Mutating a Minibinder Against a BlaI/MecI/CopY Family Regulator

The surface that our binder covered was a threonine-rich helix and the strands beside it, bordered by positively charged arginines. It belonged to a transcriptional regulator of the BlaI/MecI/CopY family.

The target sequence was: MERQERQERPRREPRPRRRGQGELESQVLAALHAAPGPVGAAWVQERVGGDLAYTTVMTILTRLLAKGAVTRERAGRSFLWRSAADEAGLAALRMRKVLDGERDREAVLASFVTTLSADDERLLRDLLGEAGDGTATEA

Our starting binder, 74 residues long, was: SEEERERTKKKLITAQKELPQAQRHYPEGQSKLAQAKADGDEQEVAELKIVLKENLEVQAATIADIKKAKEALA

This is the structural model for those sequences.
């Protein structure tokens, strides 16, 4: 019984407001994805929900910026924000961050490959073969 | 020139509108920072410090813009 506490259901811990950071981050990204272009934090605040504080939106945007999931541009003395990528691109950035955060990336990649379905393995081979040709890539 | 004067007037009006918004958001951020500290959420504390620092920089720059525009229009 050497490790039951560590990986045990974090949902048991008495955390008052952990509320999935990922849920709020996903809501902000969805709002940016639906936006007609770069938008201000106040626009995001209104789109996501009326009870979300402005400074909370700013904190989430700052975190997403640090992760590379969004970009911003200065508009006067404020910033306009946009998603750096669509849903697939965001997922790819998250996967990249996991890989970059590991010391032994070869081991991580090898383990990940063993989880692939036969269909995913074939798709990955085709995509890597196309990239090697230096021509068409699928968006 | 008259075009520059009109441009300066527009910048002044915009800055005068934006400054109170930044000033309102700072106390909100301070309250959230205090809560994050009480919760022991060190990551949120660090992020809020970044947000608040940028807010202060915006306030200072906007105040300077207002002053400069008023002097140019005087």
């Amino acid at each position: 019984m050497e490790r039951q506490e560590r990986q045990e259901r974090p949902r048991r811990e008495p955390r008052p407001r952990r509320r999935g950071q990922g849920e709020l981050e996903s809501q902000v990204l969805a709002a940016l994805h639906a936006a007609p272009g770069p938008v201000g934090a106040a626009w995001v605040q209104e789109r996501v929900g009326g009870d979300l504080a402005y400074t909370t939106v700013m904190t989430i945007l700052t975190r997403l910026l640090a992760k590379g999931a969004v970009t911003r541009e200065r508009a006067g003395r404020s910033f306009l924000w946009r998603s750096a990528a669509d849903e697939a691109g965001l997922a790819a950035l998250r996967m990249r961050k996991v890989l970059d955060g590991e010391r032994d990336r070869e081991a991580v990649l090898a383990s990940f490959v063993t989880t692939l379905s036969a269909d995913d393995e074939r798709l990955l081979r085709d995509l890597l073969g196309e990239a090697g040709d230096g021509t068409a890539t699928e968006a | 020139s008259e075009e520059e004067r009109e441009r300066t007037k527009k910048k002044l009006i915009t800055a005068q509108k934006e400054l109170p918004q930044a000033q309102r958001h700072y106390p909100e951020g301070q309250s959230k920072l205090a809560q994050a500290k009480a919760d022991g959420d060190e990551q949120e504390v660090a992020e809020l410090k970044i947000v608040l620092k940028e807010n202060l920089e915006v306030q200072a720059a906007t105040i300077a813009d207002i002053k400069k525009a008023k002097e140019a229009l005087a």

Every structure and binding verdict here came from computation, and none from measurement.

At the start, the binder's second helix made most of the contacts. Its Glu47, Glu54 and Asp65 formed salt bridges with target Arg63, Arg72 and Arg77, respectively, while His25, on its first helix, lay against target Tyr54. Each round mutated the best design so far, the parent, and was judged against it.

1. Predicted binding after mutating lysine 32 to glycine and glutamate 54 to tryptophan deteriorated. On the first helix, Gly32 lost the lysine's faint contacts with target Ala53, Thr55 and Thr56. Trp54 rested on target Met58 but gave up the salt bridge to Arg72, and neighbouring packing rearranged. Either mutation could have been responsible, and we kept neither.

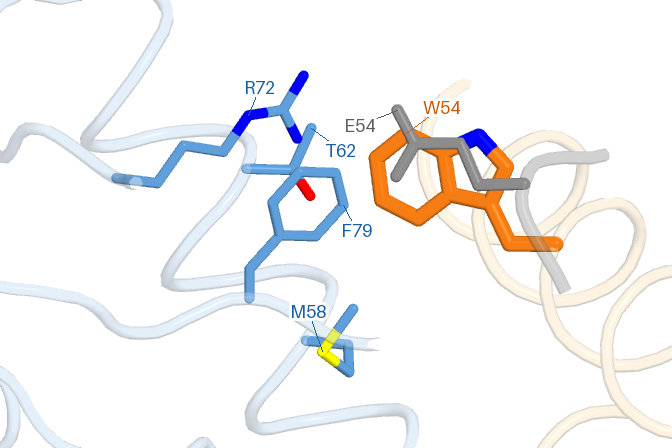
Glutamate 54 to tryptophan, with the old side chain gray, the new one orange, and target Met58, Thr62, Arg72 and Phe79 blue. Dashes in these pictures mark polar contacts in a single prediction; the discussion ignores those that don't recur across predictions.

2. When lysine 11 to glutamate and glutamine 30 to glutamate were introduced, the computed verdict was a large improvement. Neither first-helix position held a steady contact before or after. Elsewhere, target Arg77 lost its packing with binder Val58 but gained a salt bridge from binder Glu18 and a hydrogen bond and packing from binder Thr62. A more negative binder plausibly suited this arginine-rich surface, and this design became the parent.

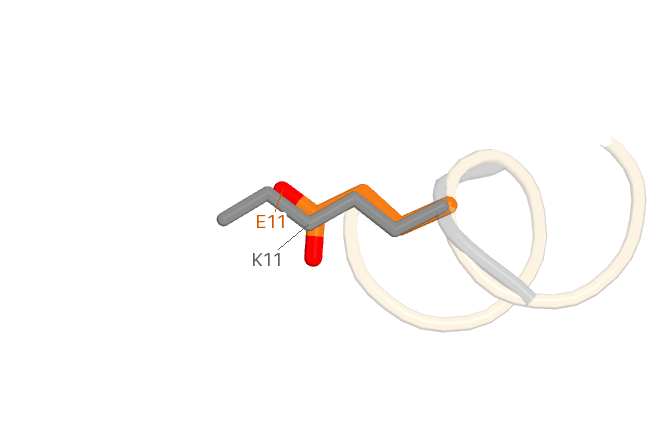
Lysine 11 to glutamate, with no target residue near enough to draw.

3. Glutamate 28 to methionine with glutamate 54 to phenylalanine was predicted to make a far worse binder. In the parent, Glu28 on the first helix lay against target Thr55, and Glu54 paired with target Arg72. The variant could not be placed reliably, so blaming the loss of two acids was only an inference.

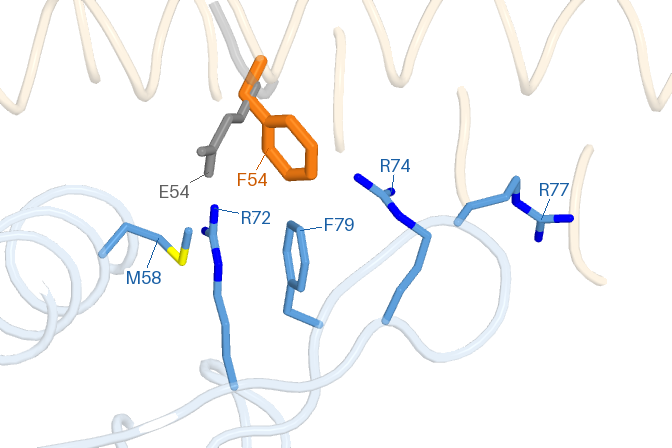
Glutamate 54 to phenylalanine, beside target Met58, Arg72, Arg74, Arg77 and Phe79.

4. When we introduced glycine 29 to asparagine and lysine 32 to glutamine, we saw much looser modelled binding. Gly29 had grazed target Thr55, and Lys32 had hydrogen-bonded to target Thr56. No trustworthy complex emerged, perhaps because asparagine needed room that glycine had not.

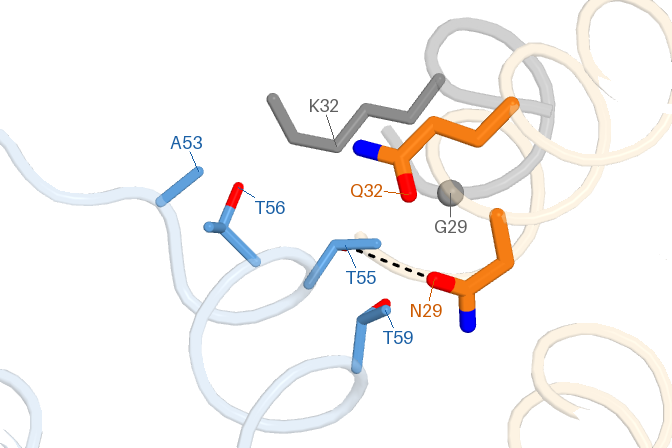
Glycine 29 to asparagine and lysine 32 to glutamine, near target Ala53, Thr55, Thr56 and Thr59.

5. With glutamate 54 to isoleucine and aspartate 65 to threonine, the target was expected to be held far more weakly. The mutations removed the acids that had paired with target Arg72 and Arg77, and the binder's position became uncertain. Losing both anchors along one helix was a likely cause.

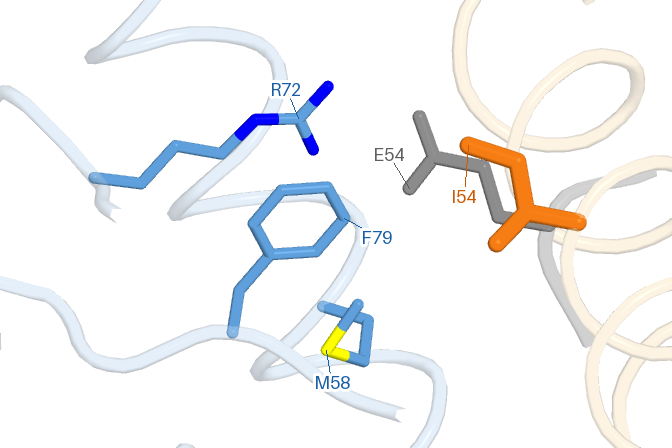
Glutamate 54 to isoleucine, facing target Met58, Arg72 and Phe79.

6. Predicted binding after histidine 25 to phenylalanine and glutamine 43 to glutamate deteriorated sharply. Phe25 kept the contact with target Tyr54 and added Thr55 and Met58, while binder position 43, on the second helix, still only brushed target Arg63. The contacts did not explain the decline.

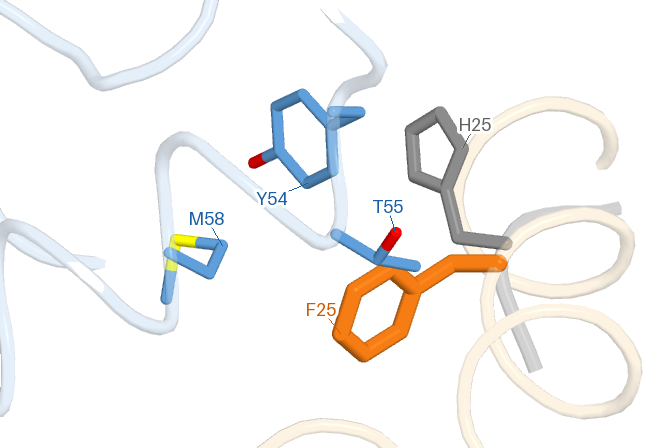
Histidine 25 to phenylalanine, with target Tyr54, Thr55 and Met58.

7. For glutamate 18 to aspartate and glutamate 54 to proline, the computed verdict was severe impairment. The two glutamates had bridged to target Arg77 and Arg72, and the variant found no dependable placement. Aspartate has a shorter reach and proline disrupts helices, so either could have contributed.

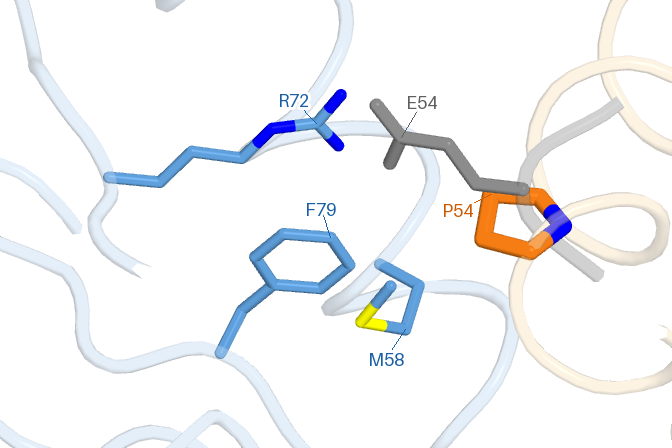
Glutamate 54 to proline, near target Met58, Arg72 and Phe79.

8. Glutamate 28 to alanine with valine 58 to lysine gave a far worse binder in the prediction. Ala28 retained only a trace of the packing on target Thr55. Where valine had skimmed target Arg77, Lys58 lay against it and hydrogen-bonded to target Ser78, but the binder shifted. Adding net positive charge near so many arginines may have outweighed those contacts.

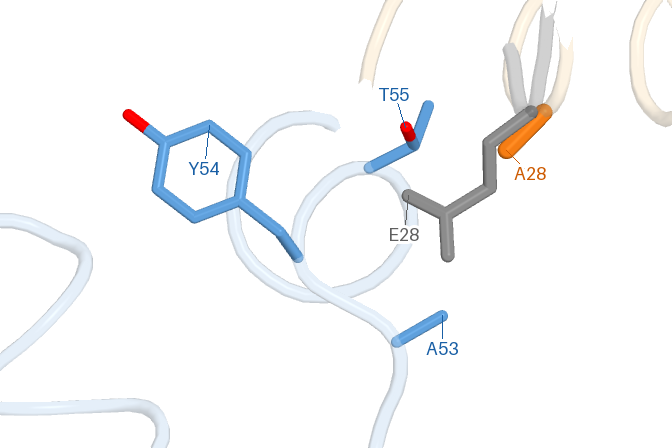
Glutamate 28 to alanine, beside target Ala53, Tyr54 and Thr55.

9. When we introduced proline 27 to alanine and valine 58 to phenylalanine, we saw tighter predicted binding. Phe58 packed against target Arg77 and Ser78, whereas valine had hardly reached the arginine, and an aromatic ring is a good partner for arginine's flat, charged end. Binder position 27 made no steady contact either way, though removing proline may have steadied the first helix. Both mutations passed into the new parent, their contributions unseparated.

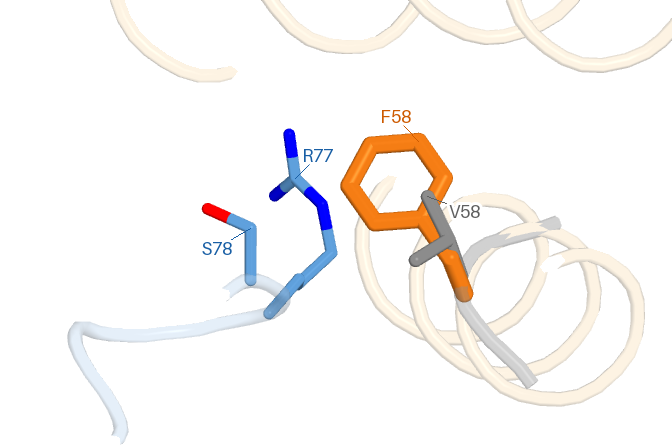
Valine 58 to phenylalanine, with target Arg77 and Ser78.

10. With leucine 48 to valine and glutamate 54 to leucine, the target was expected to be held about equally tightly. Binder position 48, on the second helix, stayed in marginal contact with target Thr59. Leu54 traded the bridge to target Arg72 for packing on Phe79, so hydrophobic contact apparently could stand in for the charge pair in this design. We kept the parent.

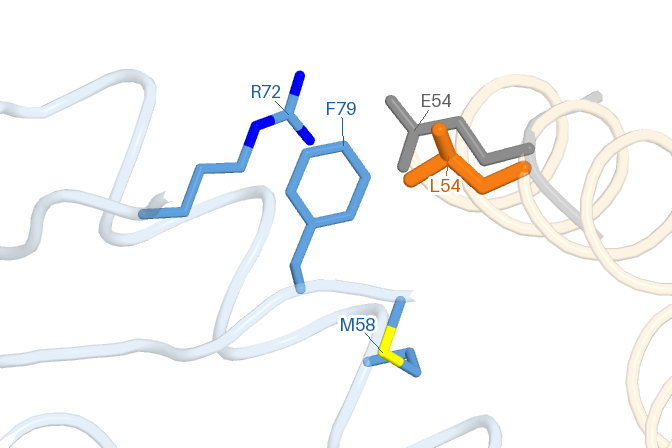
Glutamate 54 to leucine, among target Met58, Arg72 and Phe79.

11. Modelled binding after lysine 32 to methionine and glutamate 44 to lysine remained comparable. Met32 lost the hydrogen bond to target Thr56 but lay against both Thr55 and Thr56, which may have compensated. Binder position 44, on the second helix, remained at the fringe of target Arg63. Neither mutation was carried forward.

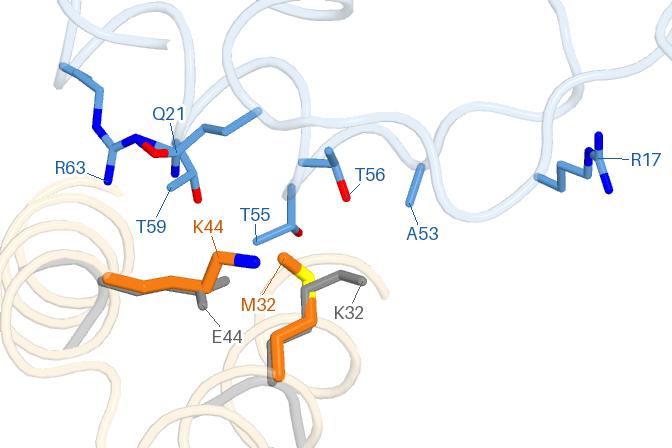
Lysine 32 to methionine and glutamate 44 to lysine, with target residues including Thr55, Thr56, Thr59 and Arg63.

12. For lysine 32 to serine and glutamate 47 to tyrosine, the computed verdict was essentially no change. Ser32 lost touch with target Thr55 and Thr56. Tyr47 gave up the salt bridge but packed along target Thr62, Arg63 and Ala66. Binder Glu44 took over the pairing with Arg63, possibly offsetting the loss. The parent stayed.

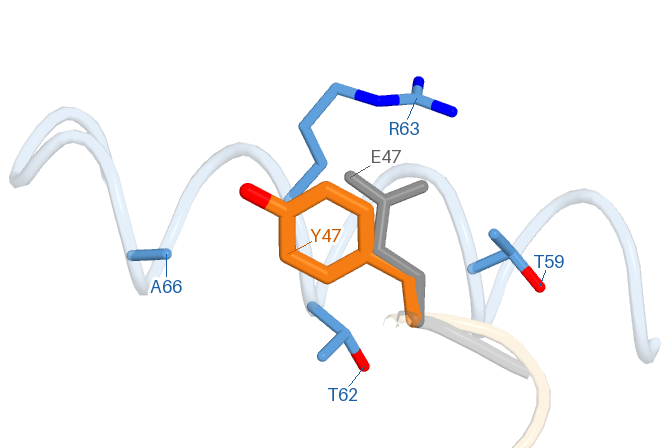
Glutamate 47 to tyrosine, alongside target Thr59, Thr62, Arg63 and Ala66.

13. Glutamate 28 to arginine with aspartate 65 to asparagine was predicted to make a much poorer binder. In the parent, Glu28 hydrogen-bonded to target Thr55, and Asp65 paired with target Arg77. The variant had no credible docked arrangement, conceivably because reversing one charge and erasing another reduced its attraction to this basic surface.

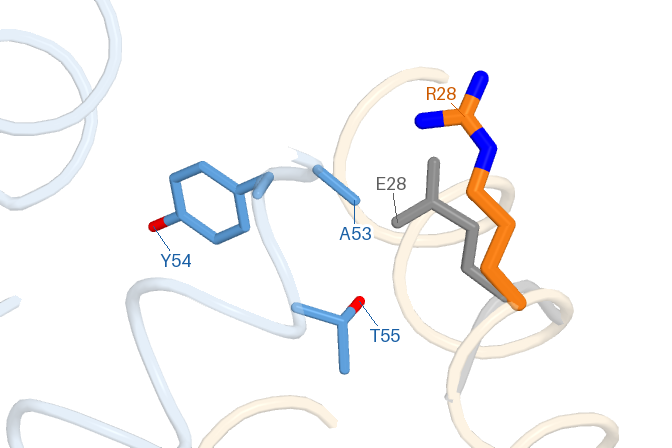
Glutamate 28 to arginine, near target Ala53, Tyr54 and Thr55.

14. When we introduced histidine 25 to glutamine and threonine 62 to tyrosine, we saw far looser predicted binding. Gln25 still met target Tyr54. Tyr62 still packed against target Arg77, but the threonine's hydrogen bond vanished, as did the salt bridge from binder Glu18. The binder shifted and picked up packing elsewhere; the bulky tyrosine may have disturbed the arrangement around that arginine.

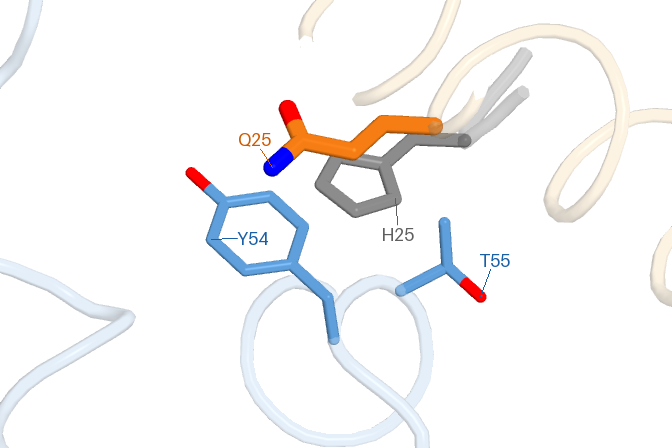
Histidine 25 to glutamine, beside target Tyr54 and Thr55.

15. With histidine 25 to leucine and aspartate 39 to glutamate, the target was expected to be held more weakly. Leu25 preserved the packing on target Tyr54. On the first helix, Asp39 had bridged to target Arg17, whereas Glu39 made no lasting contact. Side-chain length may have mattered there, although losing the histidine could also have hurt.

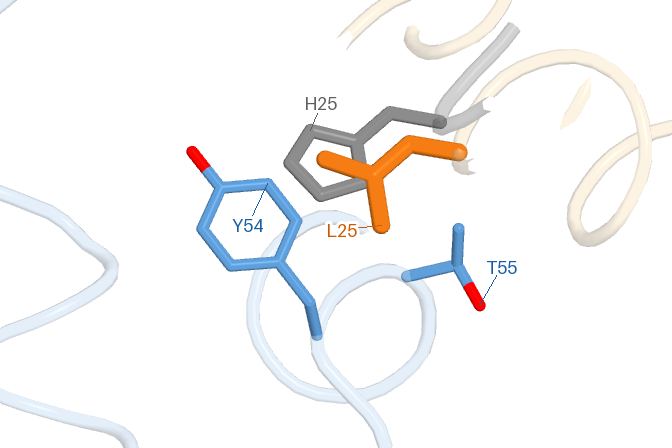
Histidine 25 to leucine, with target Tyr54 and Thr55.

16. Predicted binding after leucine 48 to valine and glutamate 54 to lysine deteriorated greatly. Val48 still grazed target Thr59, but Lys54 lost the bridge to target Arg72 and found no replacement. Binder Ile50 and Phe58 also lost packing on target Thr62 and Ser78, respectively. The neutral variant in round 10 differed only in having leucine at 54, which implicated the lysine, probably through repulsion from Arg72.

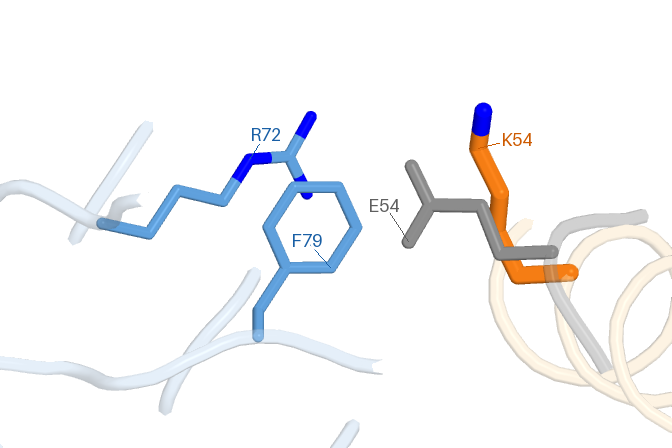
Glutamate 54 to lysine, facing target Arg72 and Phe79.

The best design came from round 9 and was predicted to bind far better than the start. It carried lysine 11 to glutamate, proline 27 to alanine, glutamine 30 to glutamate and valine 58 to phenylalanine.

Its sequence was: SEEERERTKKELITAQKELPQAQRHYAEGESKLAQAKADGDEQEVAELKIVLKENLEFQAATIADIKKAKEALA

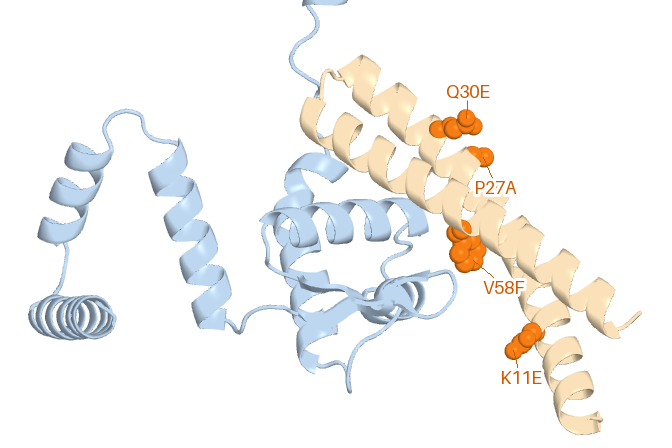
The whole final complex, with the target pale blue, the binder pale orange and the side chains that differ from the start as orange spheres.

So what did this target want? The predictions favored an acidic binder, with Glu18 and Asp65 pairing with target Arg77, and binder Asp39, Asp41, Glu47 and Glu54 meeting target Arg17, Arg18, Arg63 and Arg72, respectively. Around Arg77, the binder also supplied an aromatic Phe58, a small Ala61 and a hydrogen-bonding Thr62. Its hydrophobic Ile50 and Val51 covered target Thr62 and Met58, its His25 lay on target Tyr54, and its Glu28 and Lys32 hydrogen-bonded to target Thr55 and Thr56.

In the combinations tried, the predictions tolerated methionine or serine at binder position 32, tyrosine at 47 and leucine at 54. They disfavored lysine at 54, and every pair that put an aromatic residue, isoleucine or proline there, removed two interface acids, or replaced binder His25 or Glu28, though paired mutations left individual blame uncertain. Overall, they favored matching the target's arginines over simply adding contacts.